Q: Which surface of the target does this binder cover?

A: A mostly helical patch of a DUF7674 family protein from Actinomycetospora, where exposed leucines and threonines lie among acidic side chains. The structures and binding effects discussed here are all predictions, not experimental findings.

Q: The target sequence is MGSNDDVPINEDDGRRVAEAIAATSSVAGELVRDHEAEHGEILPTLLLDEIGQWFVDTLGRDANACRAVDAVSELYETGDDDIQTIVVTGFLEAMPHVGHTGREVVDQLSGALRAELRGMENRTPN

The starting binder, a 64-residue minibinder, is MKEEREELEERYLPFFRELLRRGLDVREVQREVIEEFKRRGGKNPGDLDILFQAYIIMKMRELR

Here is the predicted structure of the unmutated complex.
């Protein structure tokens, strides 16, 4: 019943992203709850950026982070243009640049996400 | 609704251009956008997500 909403991102998109992430593990669920508590609502682009940073910070070695990243891949592969934009601008932007610490985690991304990242890097060096 | 998003983004264009000039990594960008939003008295959290997304899109389109 939000009659006078100034929500700039579709609330359904935020909920879809948050639910997909939270379903992967209790740790991911905690991250989603902490994100929502901090901001007052789900900010899906920032949430996926946080997931990307978690994956990078753990060097792709944390099973829970890896499961969350699998959910991101599913969102990208099955989502509409809005969801795909959220994934690209949030999650992929958190990936390390070539030559930076943690860059090897990119090898664990799905083929579709890895191809998208390479396309971004060809258009936007650094 | 779409017009409000465009007006929001337009108000931040000079700030976005300064961020782009600095070449910050994503964590620095996230912090700077959040701080500037709060400094300007921003109250709608969804606007913050829009601004972050808009900056990244601008960065992707302007760099070669």
């Amino acid at each position: 019943m939000g009659s006078n909403d100034d929500v700039p991102i579709n609330e359904d998109d935020g909920r879809r992203v948050a639910e997909a992430i939270a379903a992967t593990s209790s740790v991911a669920g905690e991250l989603v709850r902490d994100h929502e508590a901090e901001h007052g609502e789900i900010l899906p682009t920032l949430l996926l950026d946080e997931i990307g940073q978690w994956f990078v910070d753990t060097l792709g070695r944390d099973a829970n982070a890896c499961r969350a990243v699998d959910a991101v891949s599913e969102l990208y592969e099955t989502g509409d243009d809005d969801i795909q934009t959220i994934v690209v601008t949030g999650f992929l932007e958190a990936m390390p640049h070539v030559g930076h610490t943690g860059r090897e985690v990119v090898d664990q991304l799905s083929g579709a996400l890895r191809a998208e990242l390479r396309g971004m890097e060809n258009r936007t060096p650094n | 609704m779409k017009e409000e998003r465009e007006e929001l983004e337009e108000r931040y264009l000079p700030f976005f251009r300064e961020l782009l000039r600095r070449g910050l990594d994503v964590r620095e960008v996230q912090r700077e956008v959040i701080e500037e939003f709060k400094r300007r008295g921003g109250k709608n959290p969804g606007d913050l997500d829009i601004l972050f997304q808009a900056y990244i899109i601008m960065k992707m389109r302007e760099l070669r």

How do they meet?

A: The binder's third helix runs from the target's Glu41 and Leu43, past Thr45, Leu46 and Thr89, to Glu93 and Met120. Its second helix adds contacts alongside. Each variant is compared with the parent, meaning the best design so far.

Q: What's the verdict on leucine in place of the binder's Pro45?

A: Unfavorable: predicted binding is much weaker. Pro45 starts the third helix, resting against the target's Glu41 and Leu43. With leucine there is no reliable docking, so the cause is uncertain, but proline's compact, rigid ring may suit this helix start.

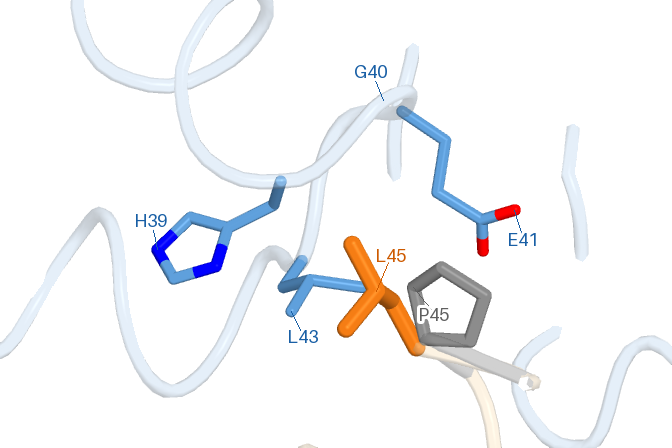
Leucine in place of Pro45, overlaid on the parent's pose near target Glu41 and Leu43, with the old side chain gray, the new one orange and target residues blue. These views use one predicted model apiece and draw its polar contacts as dashes; the discussion ignores those that don't recur across predictions.

Q: With serine in place of Met1, asparagine in place of Gln30 and tryptophan in place of Phe52, do we lose affinity?

A: Yes, predicted affinity falls. Ser1 gains a backbone hydrogen bond to target Asp6, but the shorter Asn30 only grazes target Leu46. Trp52 bonds to the backbone of target Thr89 while losing contact with target Asp49, and binder Gln53 shifts away from target Thr85 and Thr89. No single replacement can be blamed.

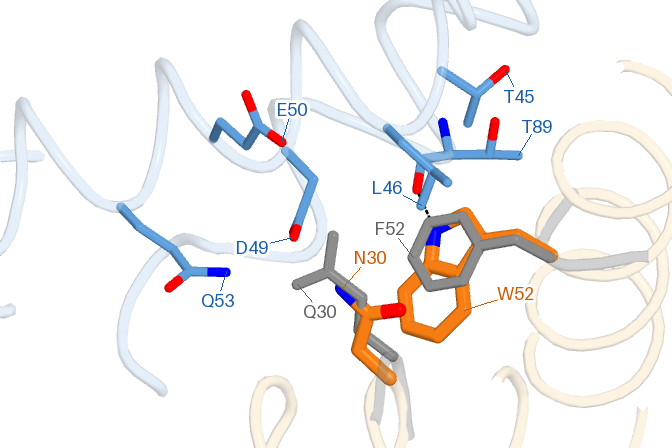
Tryptophan in place of Phe52 and asparagine in place of Gln30, with target Thr45, Leu46, Asp49 and Thr89.

Q: Do lysine in place of Arg27, valine in place of Asp49 and serine in place of Phe52 compromise the binder?

A: Yes, severely in the prediction, which finds no dependable pose. In the parent, Arg27 engages target Gln53 and Asp57, binder Asp49 hydrogen-bonds to target Thr45 and Leu46, and Phe52 covers that same pair. Valine cannot make those bonds and serine covers little, though their effects cannot be separated.

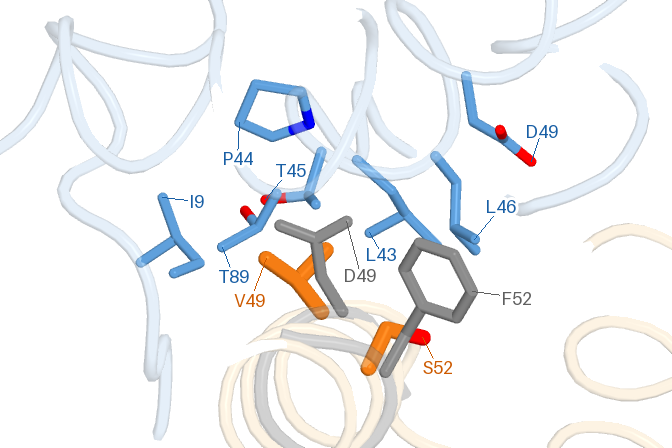
Valine in place of Asp49 and serine in place of Phe52, overlaid on the parent's pose by target Thr45, Leu46 and Asp49.

Q: Suppose I order asparagine in place of the binder's Asp49, alone. Better or worse?

A: Far worse for predicted binding, with no settled pose. Aspartate accepts hydrogen bonds from the backbone of target Thr45 and Leu46 and also bonds to the Thr45 side chain. Asparagine is similar in size but trades an acceptor for a donor and loses the charge, suggesting this site needs the carboxylate itself.

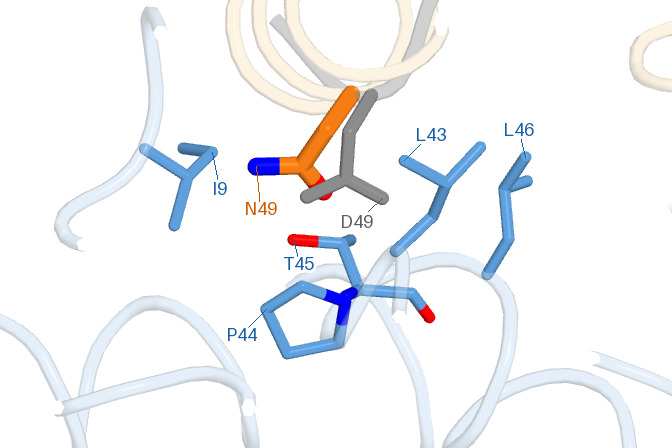
Asparagine in place of Asp49, overlaid on the parent's pose beside target Leu43, Pro44, Thr45 and Leu46.

Q: Say we put valine in place of Asn44, tyrosine in place of Gly46 and tyrosine in place of Gln53 in the binder. Gain or loss?

A: A large predicted loss, and the docking becomes uncertain. In the parent, Asn44 brushes target Asp6 and Val7, Gly46 brushes Glu41 and Leu43, and Gln53 hydrogen-bonds to Thr45 while touching Thr85 and Thr89. The tyrosines may crowd the interface, but any of these replacements could be responsible.

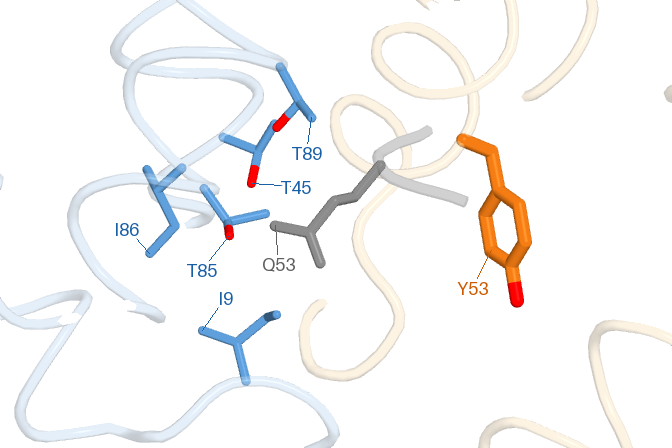
Tyrosine in place of Gln53, overlaid on the parent's pose among target Thr45, Thr85 and Thr89.

Q: What's the verdict on phenylalanine in place of Met60?

A: Unfavorable: weaker predicted binding. Methionine lies against target Val88 and Met120. The ring keeps only Met120, and binder Leu63 loses target Thr124. A flexible chain probably follows this surface more easily.

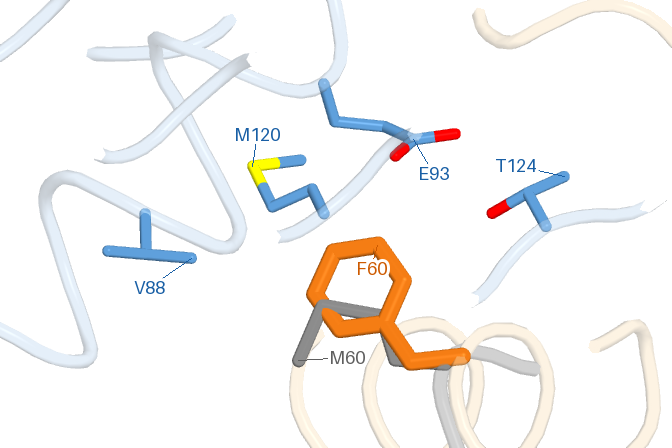
Phenylalanine in place of Met60, with target Val88, Met120 and Thr124.

Q: With alanine in place of Leu48, do we lose affinity?

A: Yes, it is predicted to fall. The binder's leucine meets target Leu43 and Leu46, whereas alanine makes no lasting contact, presumably leaving that hydrophobic patch less covered. Binder Leu63 also leaves target Thr124.

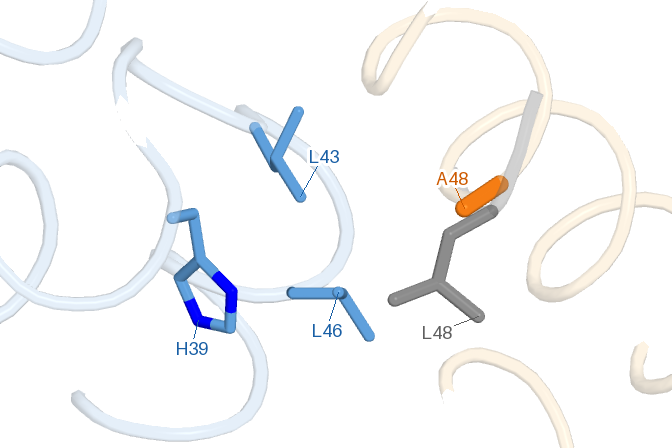
Alanine in place of Leu48, with target Leu43 and Leu46.

Q: Does methionine in place of Ile56 compromise binding?

A: No, it's a predicted improvement, and this variant becomes the parent. Both side chains touch target Thr89 and Glu93, so the contacts don't explain the gain. An unbranched chain may fit more comfortably or favor the helix.

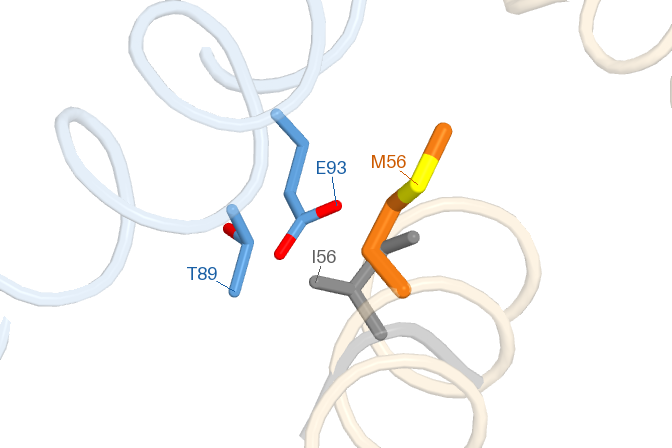
Methionine in place of Ile56, with target Thr89 and Glu93.

Q: Would tyrosine in place of Phe52 bind better or worse?

A: Better, by the prediction, and it is carried forward. The ring still lies against target Thr45, Leu46 and Asp49, and its hydroxyl adds a hydrogen bond to that aspartate. Tyrosine seems to suit a spot where a hydrophobic patch borders an acid.

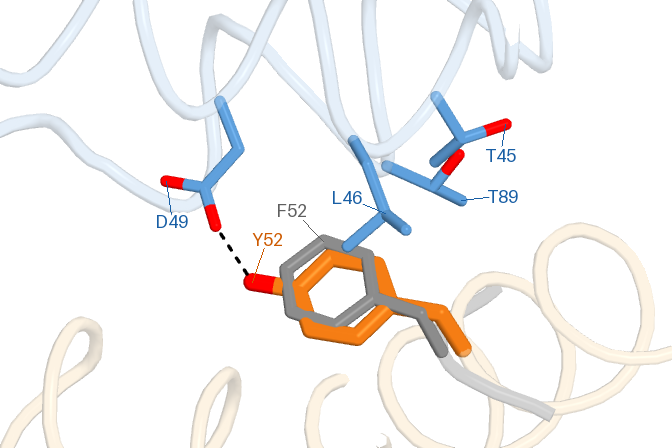
Tyrosine in place of Phe52, with target Thr45, Leu46 and Asp49.

Q: Say we put arginine in place of Met60. Gain or loss?

A: A predicted loss. Methionine here touches target Val88, Glu93 and Met120. Arginine forms a salt bridge with Glu93, but gives up Val88 and brings its positive charge near target Arg123. In this pose, those costs may outweigh the bridge.

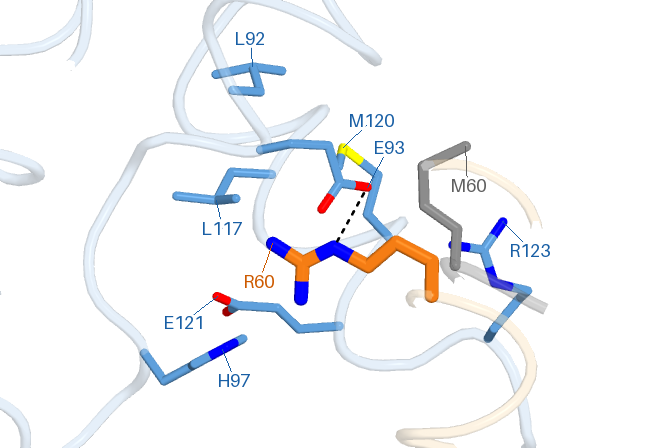
Arginine in place of Met60, with target Glu93, Met120 and Arg123.

Q: What's the verdict on serine in place of Ile34?

A: Unfavorable: predicted binding weakens. This second-helix isoleucine only skims target His39; serine loses that touch, while binder Val26 gains target Asp49. Such small shifts explain little, and isoleucine may matter more for supporting the binder's fold.

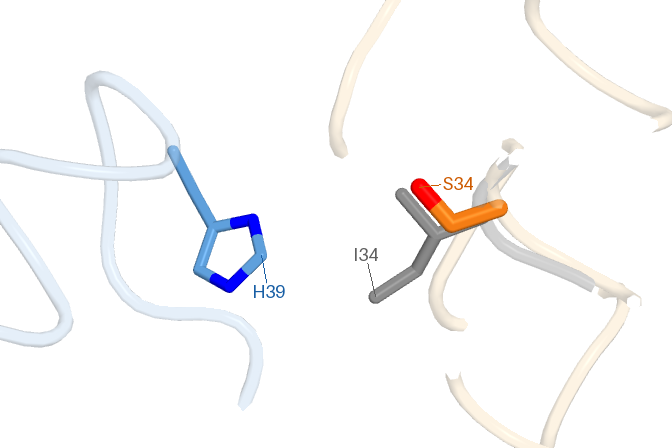
Serine in place of Ile34, with target His39.

Q: With lysine in place of Gln30, do we lose affinity?

A: No, we are predicted to gain it, and Lys30 joins the parent. Like glutamine, it lies along target Leu46, but it also reaches target Asp49 for a salt bridge. That pairing plausibly outweighs the contact lost between binder Ile57 and target Thr89.

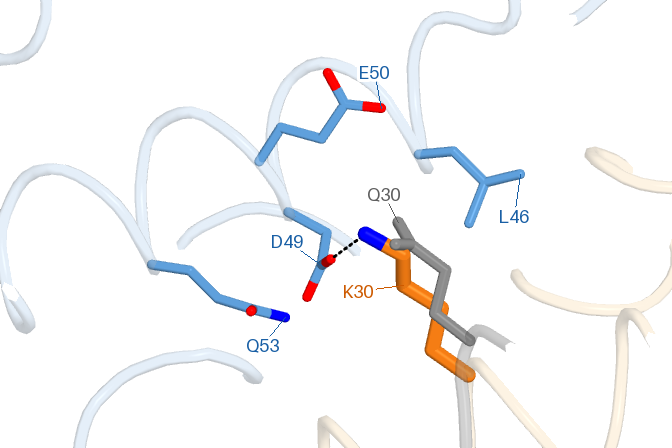
Lysine in place of Gln30, with target Leu46, Asp49 and Glu50.

Q: Does tryptophan in place of Tyr52 compromise binding?

A: Yes, heavily, according to the prediction. Tryptophan still touches target Thr45, Leu46 and Asp49, but the hydrogen bond to that aspartate disappears. Binder Met60 loses target Met120, although Lys30 gains a salt bridge with target Glu50. The larger ring may disturb how the helix sits.

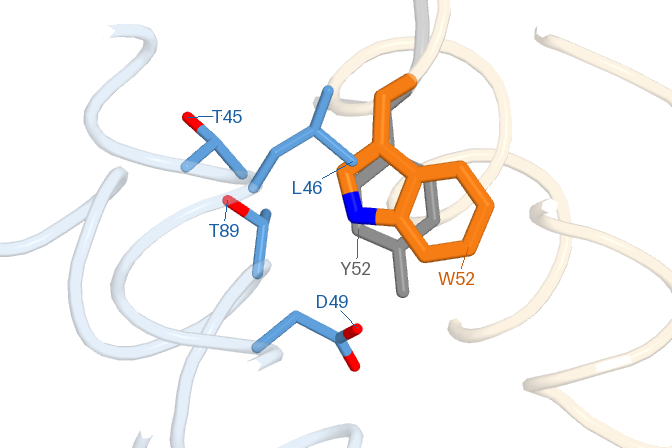
Tryptophan in place of Tyr52, with target Thr45, Leu46 and Asp49.

Q: If I order phenylalanine in place of Lys59, is that better or worse?

A: Worse; predicted binding drops. Lysine forms a salt bridge with target Glu93, while the ring merely grazes Glu93 and His97, apparently too little to make up for the charge pair.

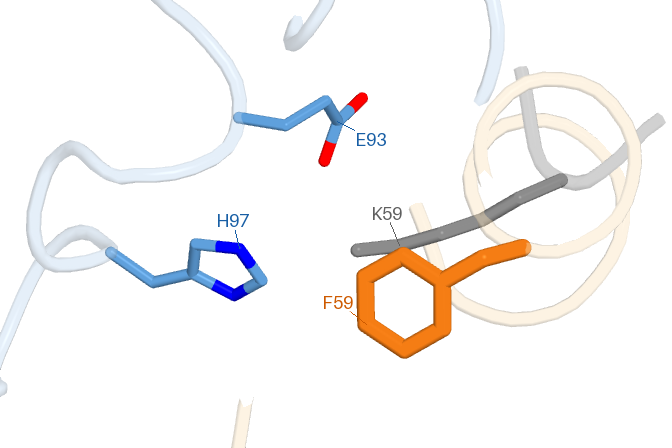
Phenylalanine in place of Lys59, with target Glu93 and His97.

Q: Say we put threonine in place of Pro45. Gain or loss?

A: A predicted loss. Threonine keeps contact with target Leu43 and hydrogen-bonds to Glu41 and the His39 backbone, but no longer nestles against Glu41 as proline does. Exposed hydrogen bonds compete with water and may be worth less than proline's shape and rigidity.

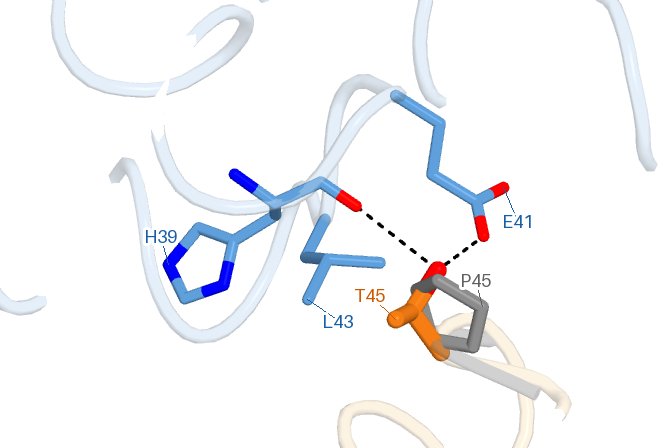
Threonine in place of Pro45, with target His39, Glu41 and Leu43.

Q: What's the verdict on arginine in place of Glu10, tyrosine in place of Met58 and arginine in place of Met60?

A: Favorable: stronger predicted binding, and all three enter the parent. Binder positions 10 and 58 have no steady target contact before or after. Arg60 gives up target Val88 and Met120 but bridges to Glu93 and hydrogen-bonds to Thr124, this time without crowding Arg123. Binder Ile57 regains target Thr89, and binder Gln53 shifts from Thr85 toward Thr45. Since Arg60 alone fared worse in an earlier parent, the credit belongs to the combination in this background.

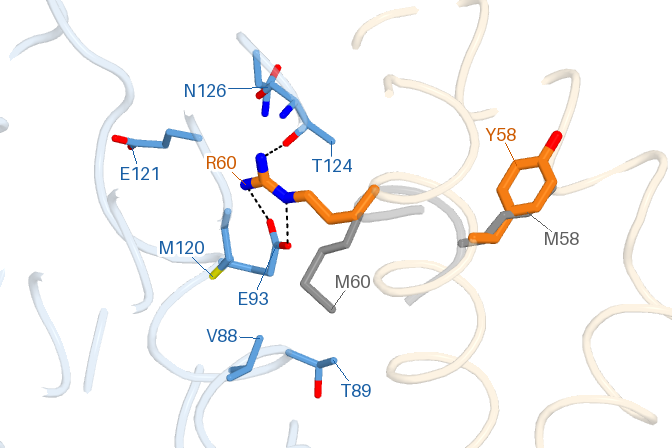
Arginine in place of Met60 and tyrosine in place of Met58, with target Glu93, Met120 and Thr124.

Q: With phenylalanine in place of Leu48, do we lose affinity?

A: Yes, predicted affinity falls sharply. Both side chains touch target Leu46, but binder Arg60 loses target Thr124 and Lys30 sits less closely against target Asp49. The extra bulk may shift the binder. Given the alanine result, this position seems to favor leucine's intermediate size.

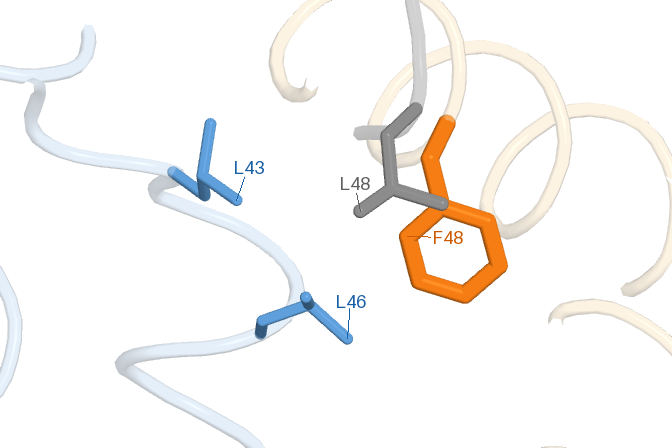
Phenylalanine in place of Leu48, with target Leu43 and Leu46.

Q: Which design comes out best overall?

A: The parent carrying Arg10, Lys30, Tyr52, Met56, Tyr58 and Arg60. It is predicted to bind far better than the starting design, with a confidently modelled interface.

Its sequence is MKEEREELERRYLPFFRELLRRGLDVREVKREVIEEFKRRGGKNPGDLDILYQAYMIYKRRELR

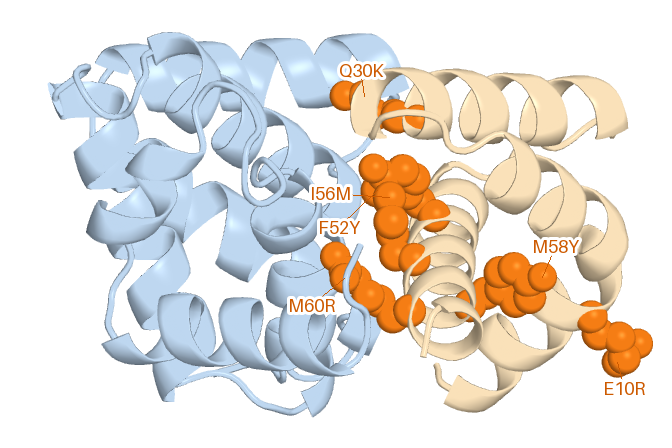
The final complex, with the target pale blue, the binder pale orange and side chains that differ from the start as orange spheres.

Q: What does this target want from a binder?

A: Around target Leu43, Thr45 and Leu46, the predictions favor the binder's Asp49 carboxylate, flanked by proline at 45, leucine at 48 and tyrosine at 52, although the tyrosine's hydrogen bond is not evident in the final model. Further along, they favor methionine at 56 against target Thr89 and Glu93.

They also favor well-placed positive charges: binder Lys30 for target Asp49, and Lys59 for Glu93. Binder Arg27 and Gln53 keep their polar contacts, but neither is tested alone, and Arg60 is supported only in combination.

The predictions argue against neutralizing binder Asp49, replacing Pro45, or shrinking Ile34 or Leu48. They also disfavor phenylalanine at 48, 59 or 60, and tryptophan at 52.